An aspartate, the first of an adjacent pair in a short loop between two strands, is the landmark of this site on a MazF family transcriptional regulator from Actinomycetes. The binder is an antibody Fv. All structures here are generated by a model, and every effect on binding is predicted from them rather than measured.

Target sequence: MKRGEIWTLDDGRSVLVISLDGLEGAYGAVLAIALHPAGRFPDTAMSVTIEEPLPCTAVAVNVQQLRTTRFEEAKLHGSVDAATLARVGQALRAVLDL

Starting Fv: VH: EVQLVQSGAEVKKPGSSVKVSCKASGYTLTFGLRHWVRQAPGQSLEWIGYIKTRSGKTDYNQKFKNRATLTVDNPTNTAYMELSSLRSEDTAFYYCVNQDWEPYYWGQGTLVTVSS VL: DIQLTQSPSTLSASVGDRVTITCRASESDLLDSDWTLTWFQQKPGKAPKLLMYAASFLESGVPSRFSGSGSGTEFTLTISSLQPDDFATYYCQQNEDGRLSFGQGTKVEVK

Computed backbone of the complex, before any changes:
């Protein structure tokens, strides 16, 4: 799992990986943000609407540490484009005051 | 839209087994969990266990671990719950519940009555 | 496993009342228990219906008079102005790595 990828975990939840590539090898975990189905969360400066690869809203305050074992039976949907990932980065900076 | 359609009501004697089916339509459940939950008349909800639809791995409430068996048949998009050594306390509505990207959907429920 | 206690167990109310239902978790060893906290509505003879997920997010088609809040071990469901369709039993649910726990339910009935 790499930064910018959207995965559906084996419990049905979907996440966007936001951590530095290689972190999964070094620590056995990644940081990811929870995704909500499209149209269920208001658009704010702290949220990002995503159309591809999975229509959803990413909410920057919902950061999770996930062990790599959580992805063993997960489905990869693909990666968000660079513009979307930049918007996610800006939302994360806002919630972290960076 | 997901529809979960369960098999019909059953009347069983103590000591026997019951197998309830739950067929999904409108969506192929290739990921996530299929839960089973029961509710005795007038009582609260009680989690029985789940099965992972892709791998077939299961986890059970300890109360049911030795009596419940959860299976899936992916070609027919159908989950099954078998409960053995039935007692009168097992009289309840039994629900299948999916947990995947789409929010929880519940089957219509199957009444299982255990009486001598 | 997490135990959920709802209060009150029964609530008598009139149309137009503001109704608040509380769900308390015995403890939380989840990093974001509010992300997995779910509310259901159940009417007699029917399966539970999803109202809210992630403590505060409305399911599609649920009226805006329903709202949720809370985090950690204490969560609330509020109906801002009770309607005839809202007389039902309400359950909170927690999901701990696939293992479900349910509150005992809160019955909202006509005063």

Binder residues carry H: for the heavy chain or L: for the light chain and are numbered sequentially along each, not by an antibody scheme. Target residues have no prefix. Each mutant is compared with the parent, the best design up to that point.

At the start, the landmark aspartate, D10, forms a salt bridge with H:K52 and a backbone hydrogen bond with H:G32, while D11 meets H:L33 and H:Q99. CDR-H2 also holds E73 through H:S55 and H:K57. H:W101 lies across a largely nonpolar patch, and L:Y53 and L:E59 engage R40.

The first mutant combines H:F31K and H:D100R, and predicted binding is diminished. In the parent, H:F31 of CDR-H1 rests against K75, and H:D100 of CDR-H3 only grazes D11 and G12. The mutant cannot be placed on the target with confidence. A lysine beside K75 may trade packing for charge repulsion, but the effects of the two edits cannot be separated.

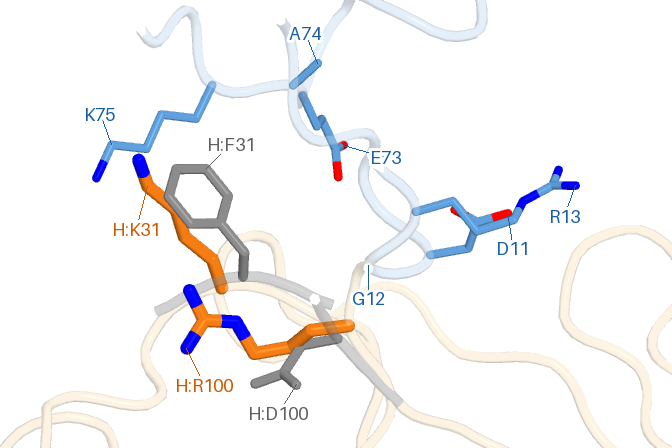
H:F31K and H:D100R are laid onto the parent's pose near D11, G12, R13 and K75, with old side chains gray, new ones orange and target residues blue. The close-ups each come from a single predicted structure, whose polar contacts are dashed; the text goes by what most predictions agree on, which may be fewer bonds.

For H:Q99A with L:A54T, the computed verdict is detrimental. H:Q99 in CDR-H3 hydrogen bonds to the backbone of D11, which an alanine side chain cannot do, and L:A54 in CDR-L2 has no steady contact. No reliable pose emerges, so it is unclear which edit does the harm.

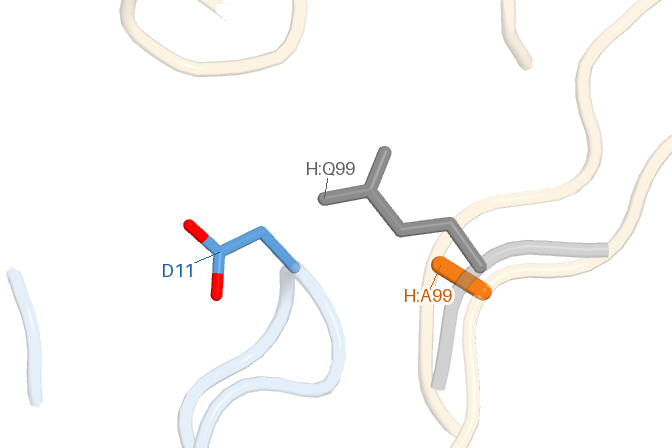
H:Q99A is laid onto the parent's pose beside D11.

Carrying H:F31I and L:G98R, the modelled complex appears more stable than the parent. Where the phenylalanine leaned on K75, H:I31 fits against T8, L9, D10 and A74. In CDR-L3, a glycine with no lasting contact becomes an arginine that pairs with D10 and lies against D11, although it also approaches the like charge of R70. H:W101 loses its contact with L35. Both edits engage the aspartate loop, and either could account for the gain. Both are carried forward.

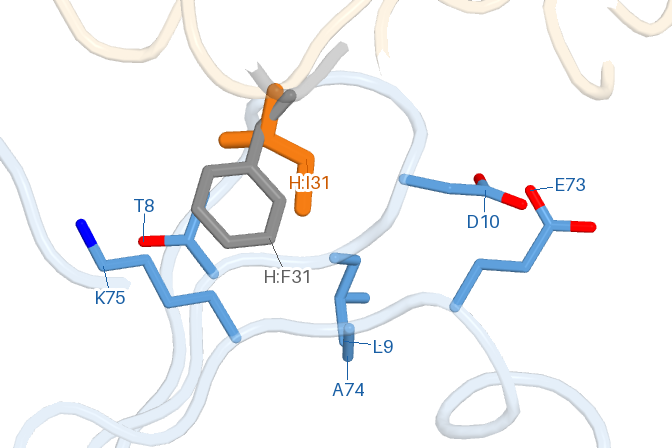
H:F31I is shown with T8, L9, D10, A74 and K75.

The H:S55K edit severely compromises predicted affinity. The parent's serine, in CDR-H2, hydrogen bonds to E73, whereas the mutant has no dependable pose. A lysine facing a glutamate looks attractive, but H:K57 already pairs with E73, and a second long cation probably crowds a place that suits a small hydroxyl.

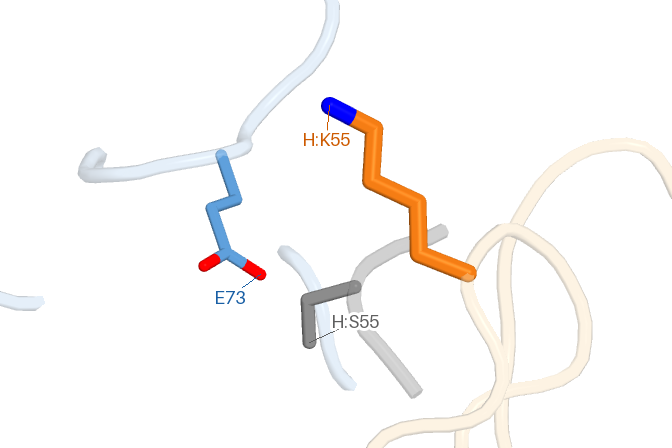
H:S55K is shown beside E73.

Here H:Q99H and L:R98Q are examined together, and predicted binding is weakened. The edits replace the glutamine that bonds to the D11 backbone and the arginine that contacts both aspartates. The model settles on no clear arrangement. Losing the salt bridge from L:R98 to D10 is a plausible cost, though the histidine may contribute too.

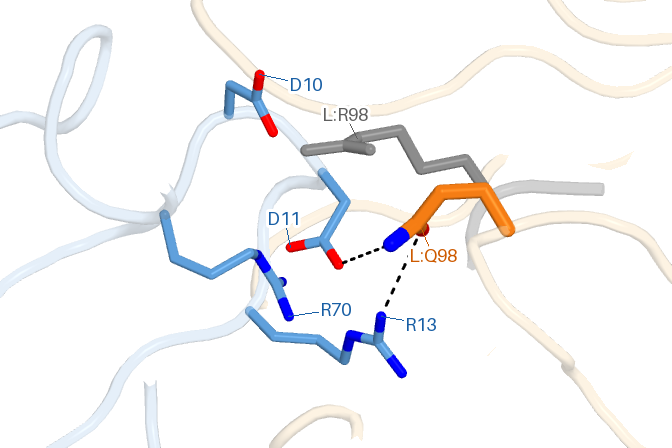
L:R98Q is shown with D10, D11, R13 and R70.

The computed verdict on L:N95D is beneficial. This CDR-L3 asparagine has no stable partner on the target, but the aspartate forms a salt bridge with R13. H:W101 also gains contact with R13 and recovers L35. These gains apparently outweigh both the nearby negative charge of D11 and the loss of the hydrogen bond from H:Q99, which proves dispensable in this setting. The edit joins the parent.

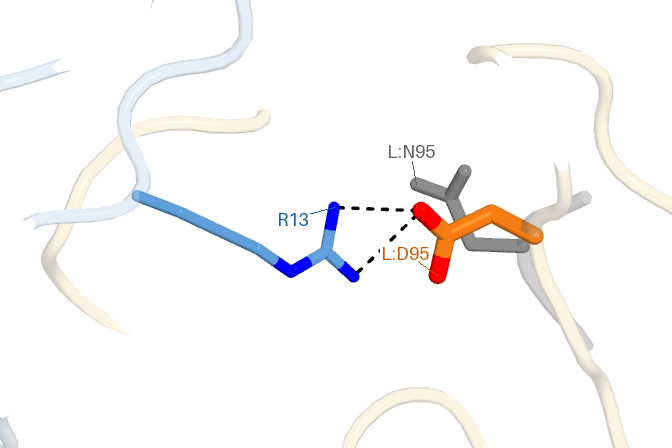
L:N95D is shown beside R13.

With H:K52Q, the modelled complex appears less stable than the parent. The CDR-H2 lysine by now bridges both D10 and E73, while glutamine merely brushes D10. H:S55 and H:K57 also lose their bonds to E73, and H:I31 comes off L9. A positive charge between the two carboxylates seems to help hold the neighboring contacts in place.

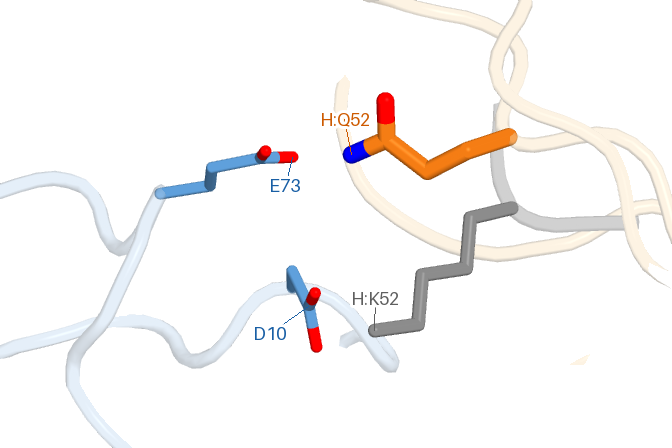
H:K52Q is shown with D10 and E73.

Pairing H:G32W with L:E59W sharply reduces predicted affinity. In the parent, H:G32 of CDR-H1 bonds backbone to backbone with D10, and L:E59 of CDR-L2 forms a salt bridge with R40. The mutant yields no trustworthy pose. One tryptophan probably lacks room against the aspartate loop and the other removes the charge facing R40, but their shares of the loss are unknown.

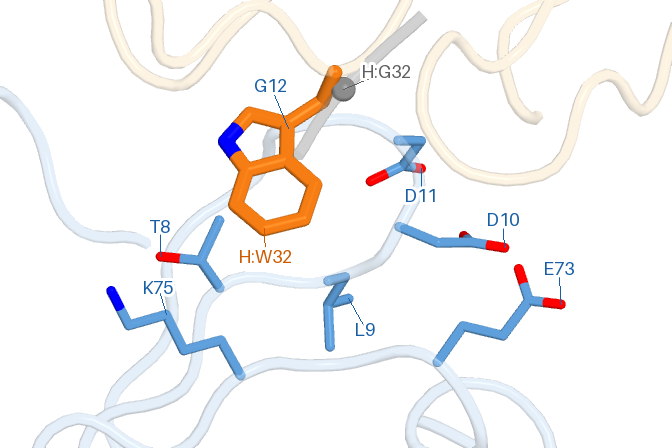
H:G32W is shown against T8 through G12, with E73 and K75.

Here H:W101D is examined, and predicted binding is greatly diminished. The CDR-H3 tryptophan contacts R13, S14, L35, H36, P37, L54 and C56, and makes hydrogen bonds to the backbones of G12 and L35. With aspartate, no convincing binding mode is found. A small charged side chain cannot cover the same surface and is costly to bury among leucines and a proline, which likely explains the size of the loss.

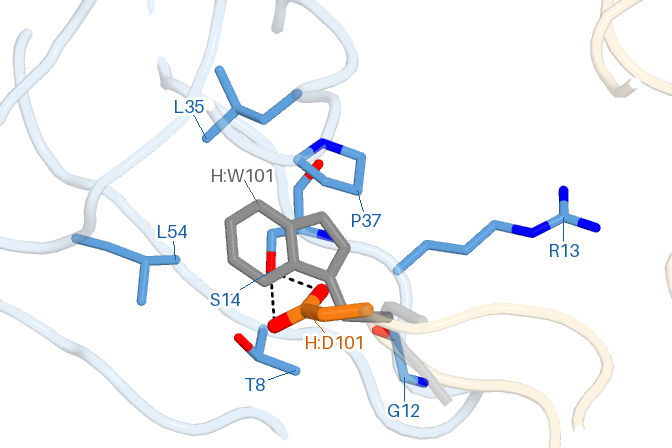
H:W101D is shown with G12, R13, S14, L35, P37 and L54.

For H:K52R with L:A54N, the prediction is unfavorable. Arginine keeps the salt bridges to D10 and E73 but not the lysine's packing against D10. L:N54 adds a hydrogen bond to R13 where alanine had no regular contact, while H:W101 loses its contact with R13 and its bond to the L35 backbone. The arginine may fit less well, or the asparagine may draw R13 away from the tryptophan. Either way, retained charge and a new hydrogen bond are not enough.

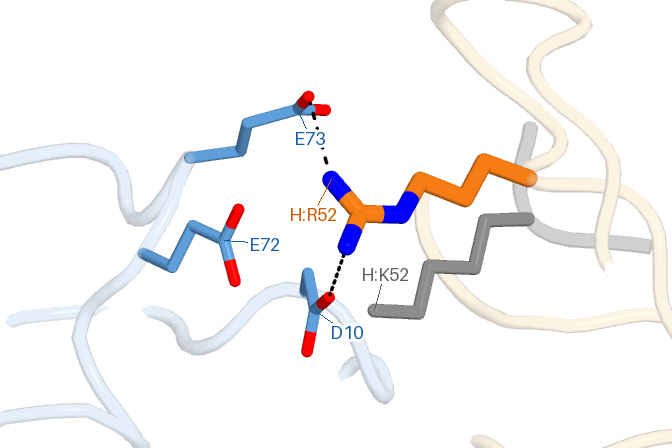
H:K52R is shown with D10, E72 and E73.

Carrying L:T36Y, the modelled complex appears more stable than the parent. The CDR-L1 threonine scarcely reaches R13, whereas tyrosine lies against it and hydrogen bonds to R70. Elsewhere, L:F57 gains contact with H36 and H:W101 gives up R13. Aromatic rings are good partners for arginine, and the larger side chain probably fills space that threonine leaves open. The edit is kept.

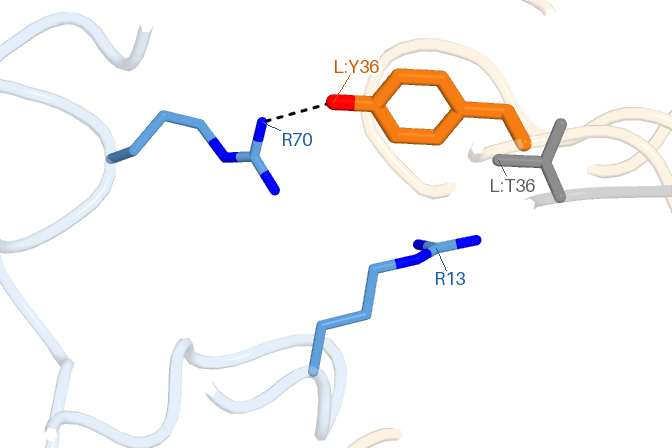
L:T36Y is shown with R13 and R70.

The H:G32R edit badly compromises predicted affinity. In this parent the glycine only skims D10, D11 and G12, yet replacing it leaves the Fv without a well-defined position on the target. Even a charge that complements the aspartates does not help. As with the earlier tryptophan at this position, lack of room is the likely cause: a glycine with little contact may be what allows a close approach.

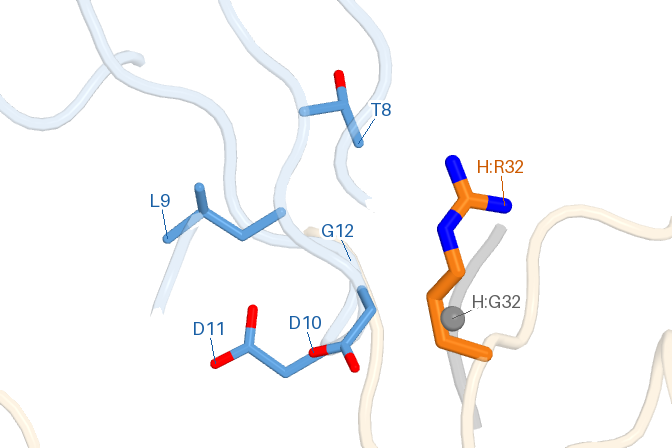
H:G32R is shown against T8, L9, D10, D11 and G12.

Here H:R54P and H:D100G are examined together, and predicted binding is enhanced. H:R54 in CDR-H2 hydrogen bonds to the backbone of A74, and proline makes no persistent contact in its place. H:G100 touches D11 and G12 as lightly as the aspartate did. Elsewhere, H:K57 settles against E73 and H:W101 regains R13. The contacts of the edited residues do not explain the gain. Proline may stiffen its loop, or removing an acid near D11 may ease repulsion, but neither edit is tested alone. Both pass into the parent.

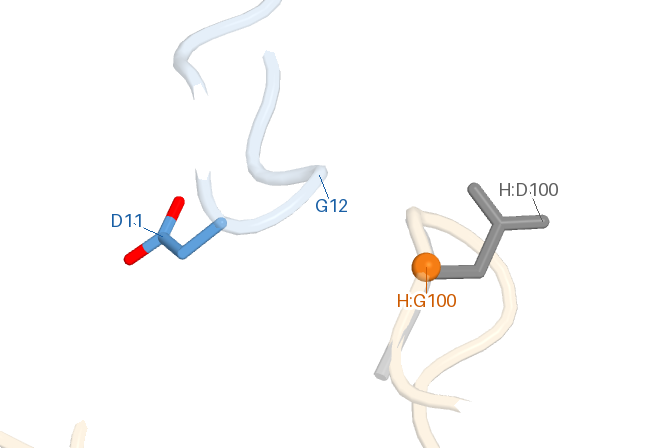
H:D100G is shown beside D11 and G12.

The computed verdict on L:Y36F is inconsequential. Phenylalanine stays against R13 and exchanges the hydrogen bond to R70 for packing. L:W35 and L:F57 pick up N62 and L:E96 makes a backbone hydrogen bond with R70, while H:I31 loses A74 and H:W101 loses R13. The ring therefore seems to matter more than the hydroxyl, although the shifts elsewhere may compensate. The parent keeps its tyrosine.

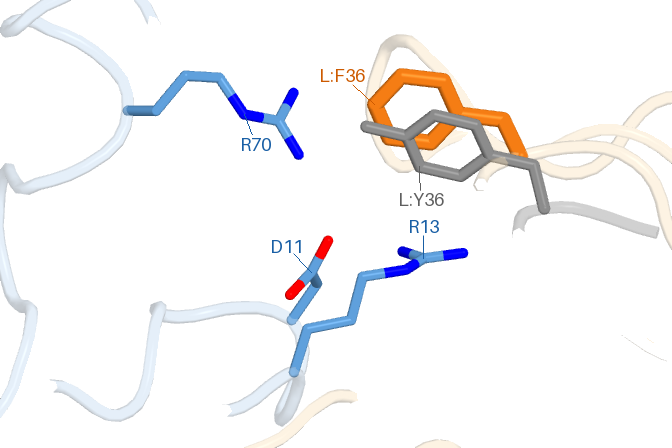
L:Y36F is shown with D11, R13 and R70.

With L:S60A, the modelled complex appears about as stable as the parent. Serine and alanine alike make only glancing contact with R40 from CDR-L2, so the hydroxyl seems to contribute little. The edit is not carried forward.

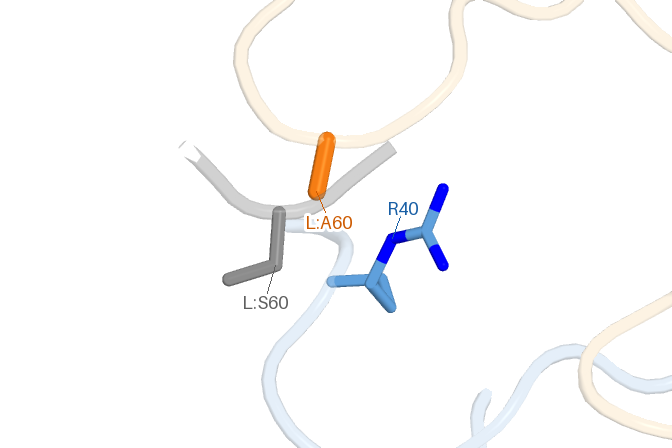
L:S60A is shown beside R40.

The best design overall carries H:F31I, H:R54P, H:D100G, L:T36Y, L:N95D and L:G98R. It is predicted to bind far better than the starting Fv, and its interface is modelled with confidence.

Final Fv: VH: EVQLVQSGAEVKKPGSSVKVSCKASGYTLTIGLRHWVRQAPGQSLEWIGYIKTPSGKTDYNQKFKNRATLTVDNPTNTAYMELSSLRSEDTAFYYCVNQGWEPYYWGQGTLVTVSS VL: DIQLTQSPSTLSASVGDRVTITCRASESDLLDSDWYLTWFQQKPGKAPKLLMYAASFLESGVPSRFSGSGSGTEFTLTISSLQPDDFATYYCQQDEDRRLSFGQGTKVEVK

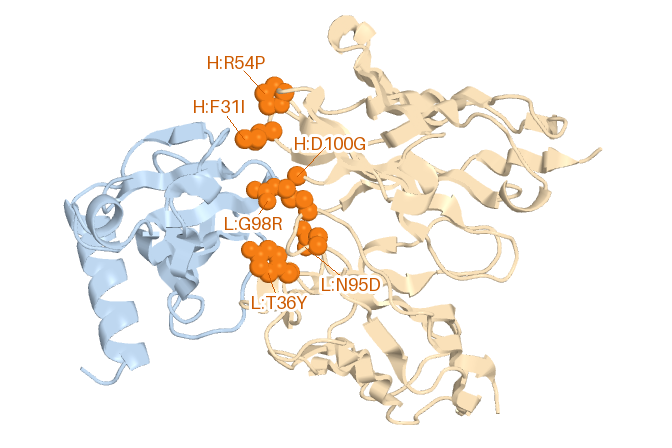
The whole final complex is shown with the target pale blue, the binder pale orange and the side chains that differ from the start as orange spheres.

The predictions favor a binder that combines a large aromatic anchor with precisely placed charges. The anchor is tryptophan at H:101, spread over L35, P37, L54 and their neighbors. The acidic side of the site, D10, D11 and E73, is best met by lysine at H:52 and a small hydrogen bonding residue at H:55, supported by H:K57. Isoleucine at H:31 and arginine at L:98 are favored as a pair, as are proline at H:54 and glycine at H:100. The basic side calls for an aspartate at L:95 facing R13 and an aromatic ring, tyrosine or phenylalanine, at L:36 against R13 and R70. In the final model L:W35 also covers R13, V15, A34 and Q64, and L:Y53 and L:E59 hold R40, though no mutant isolates their contributions.

The predictions argue most strongly against bulk at H:32, lysine at H:55 and a small acid in place of H:W101, and they also disfavor removing the charge at H:52. Adding positive charge simply because the nearby surface is acidic is a poor bet: a charged side chain appears to pay only where it has both a partner within reach and room to fit.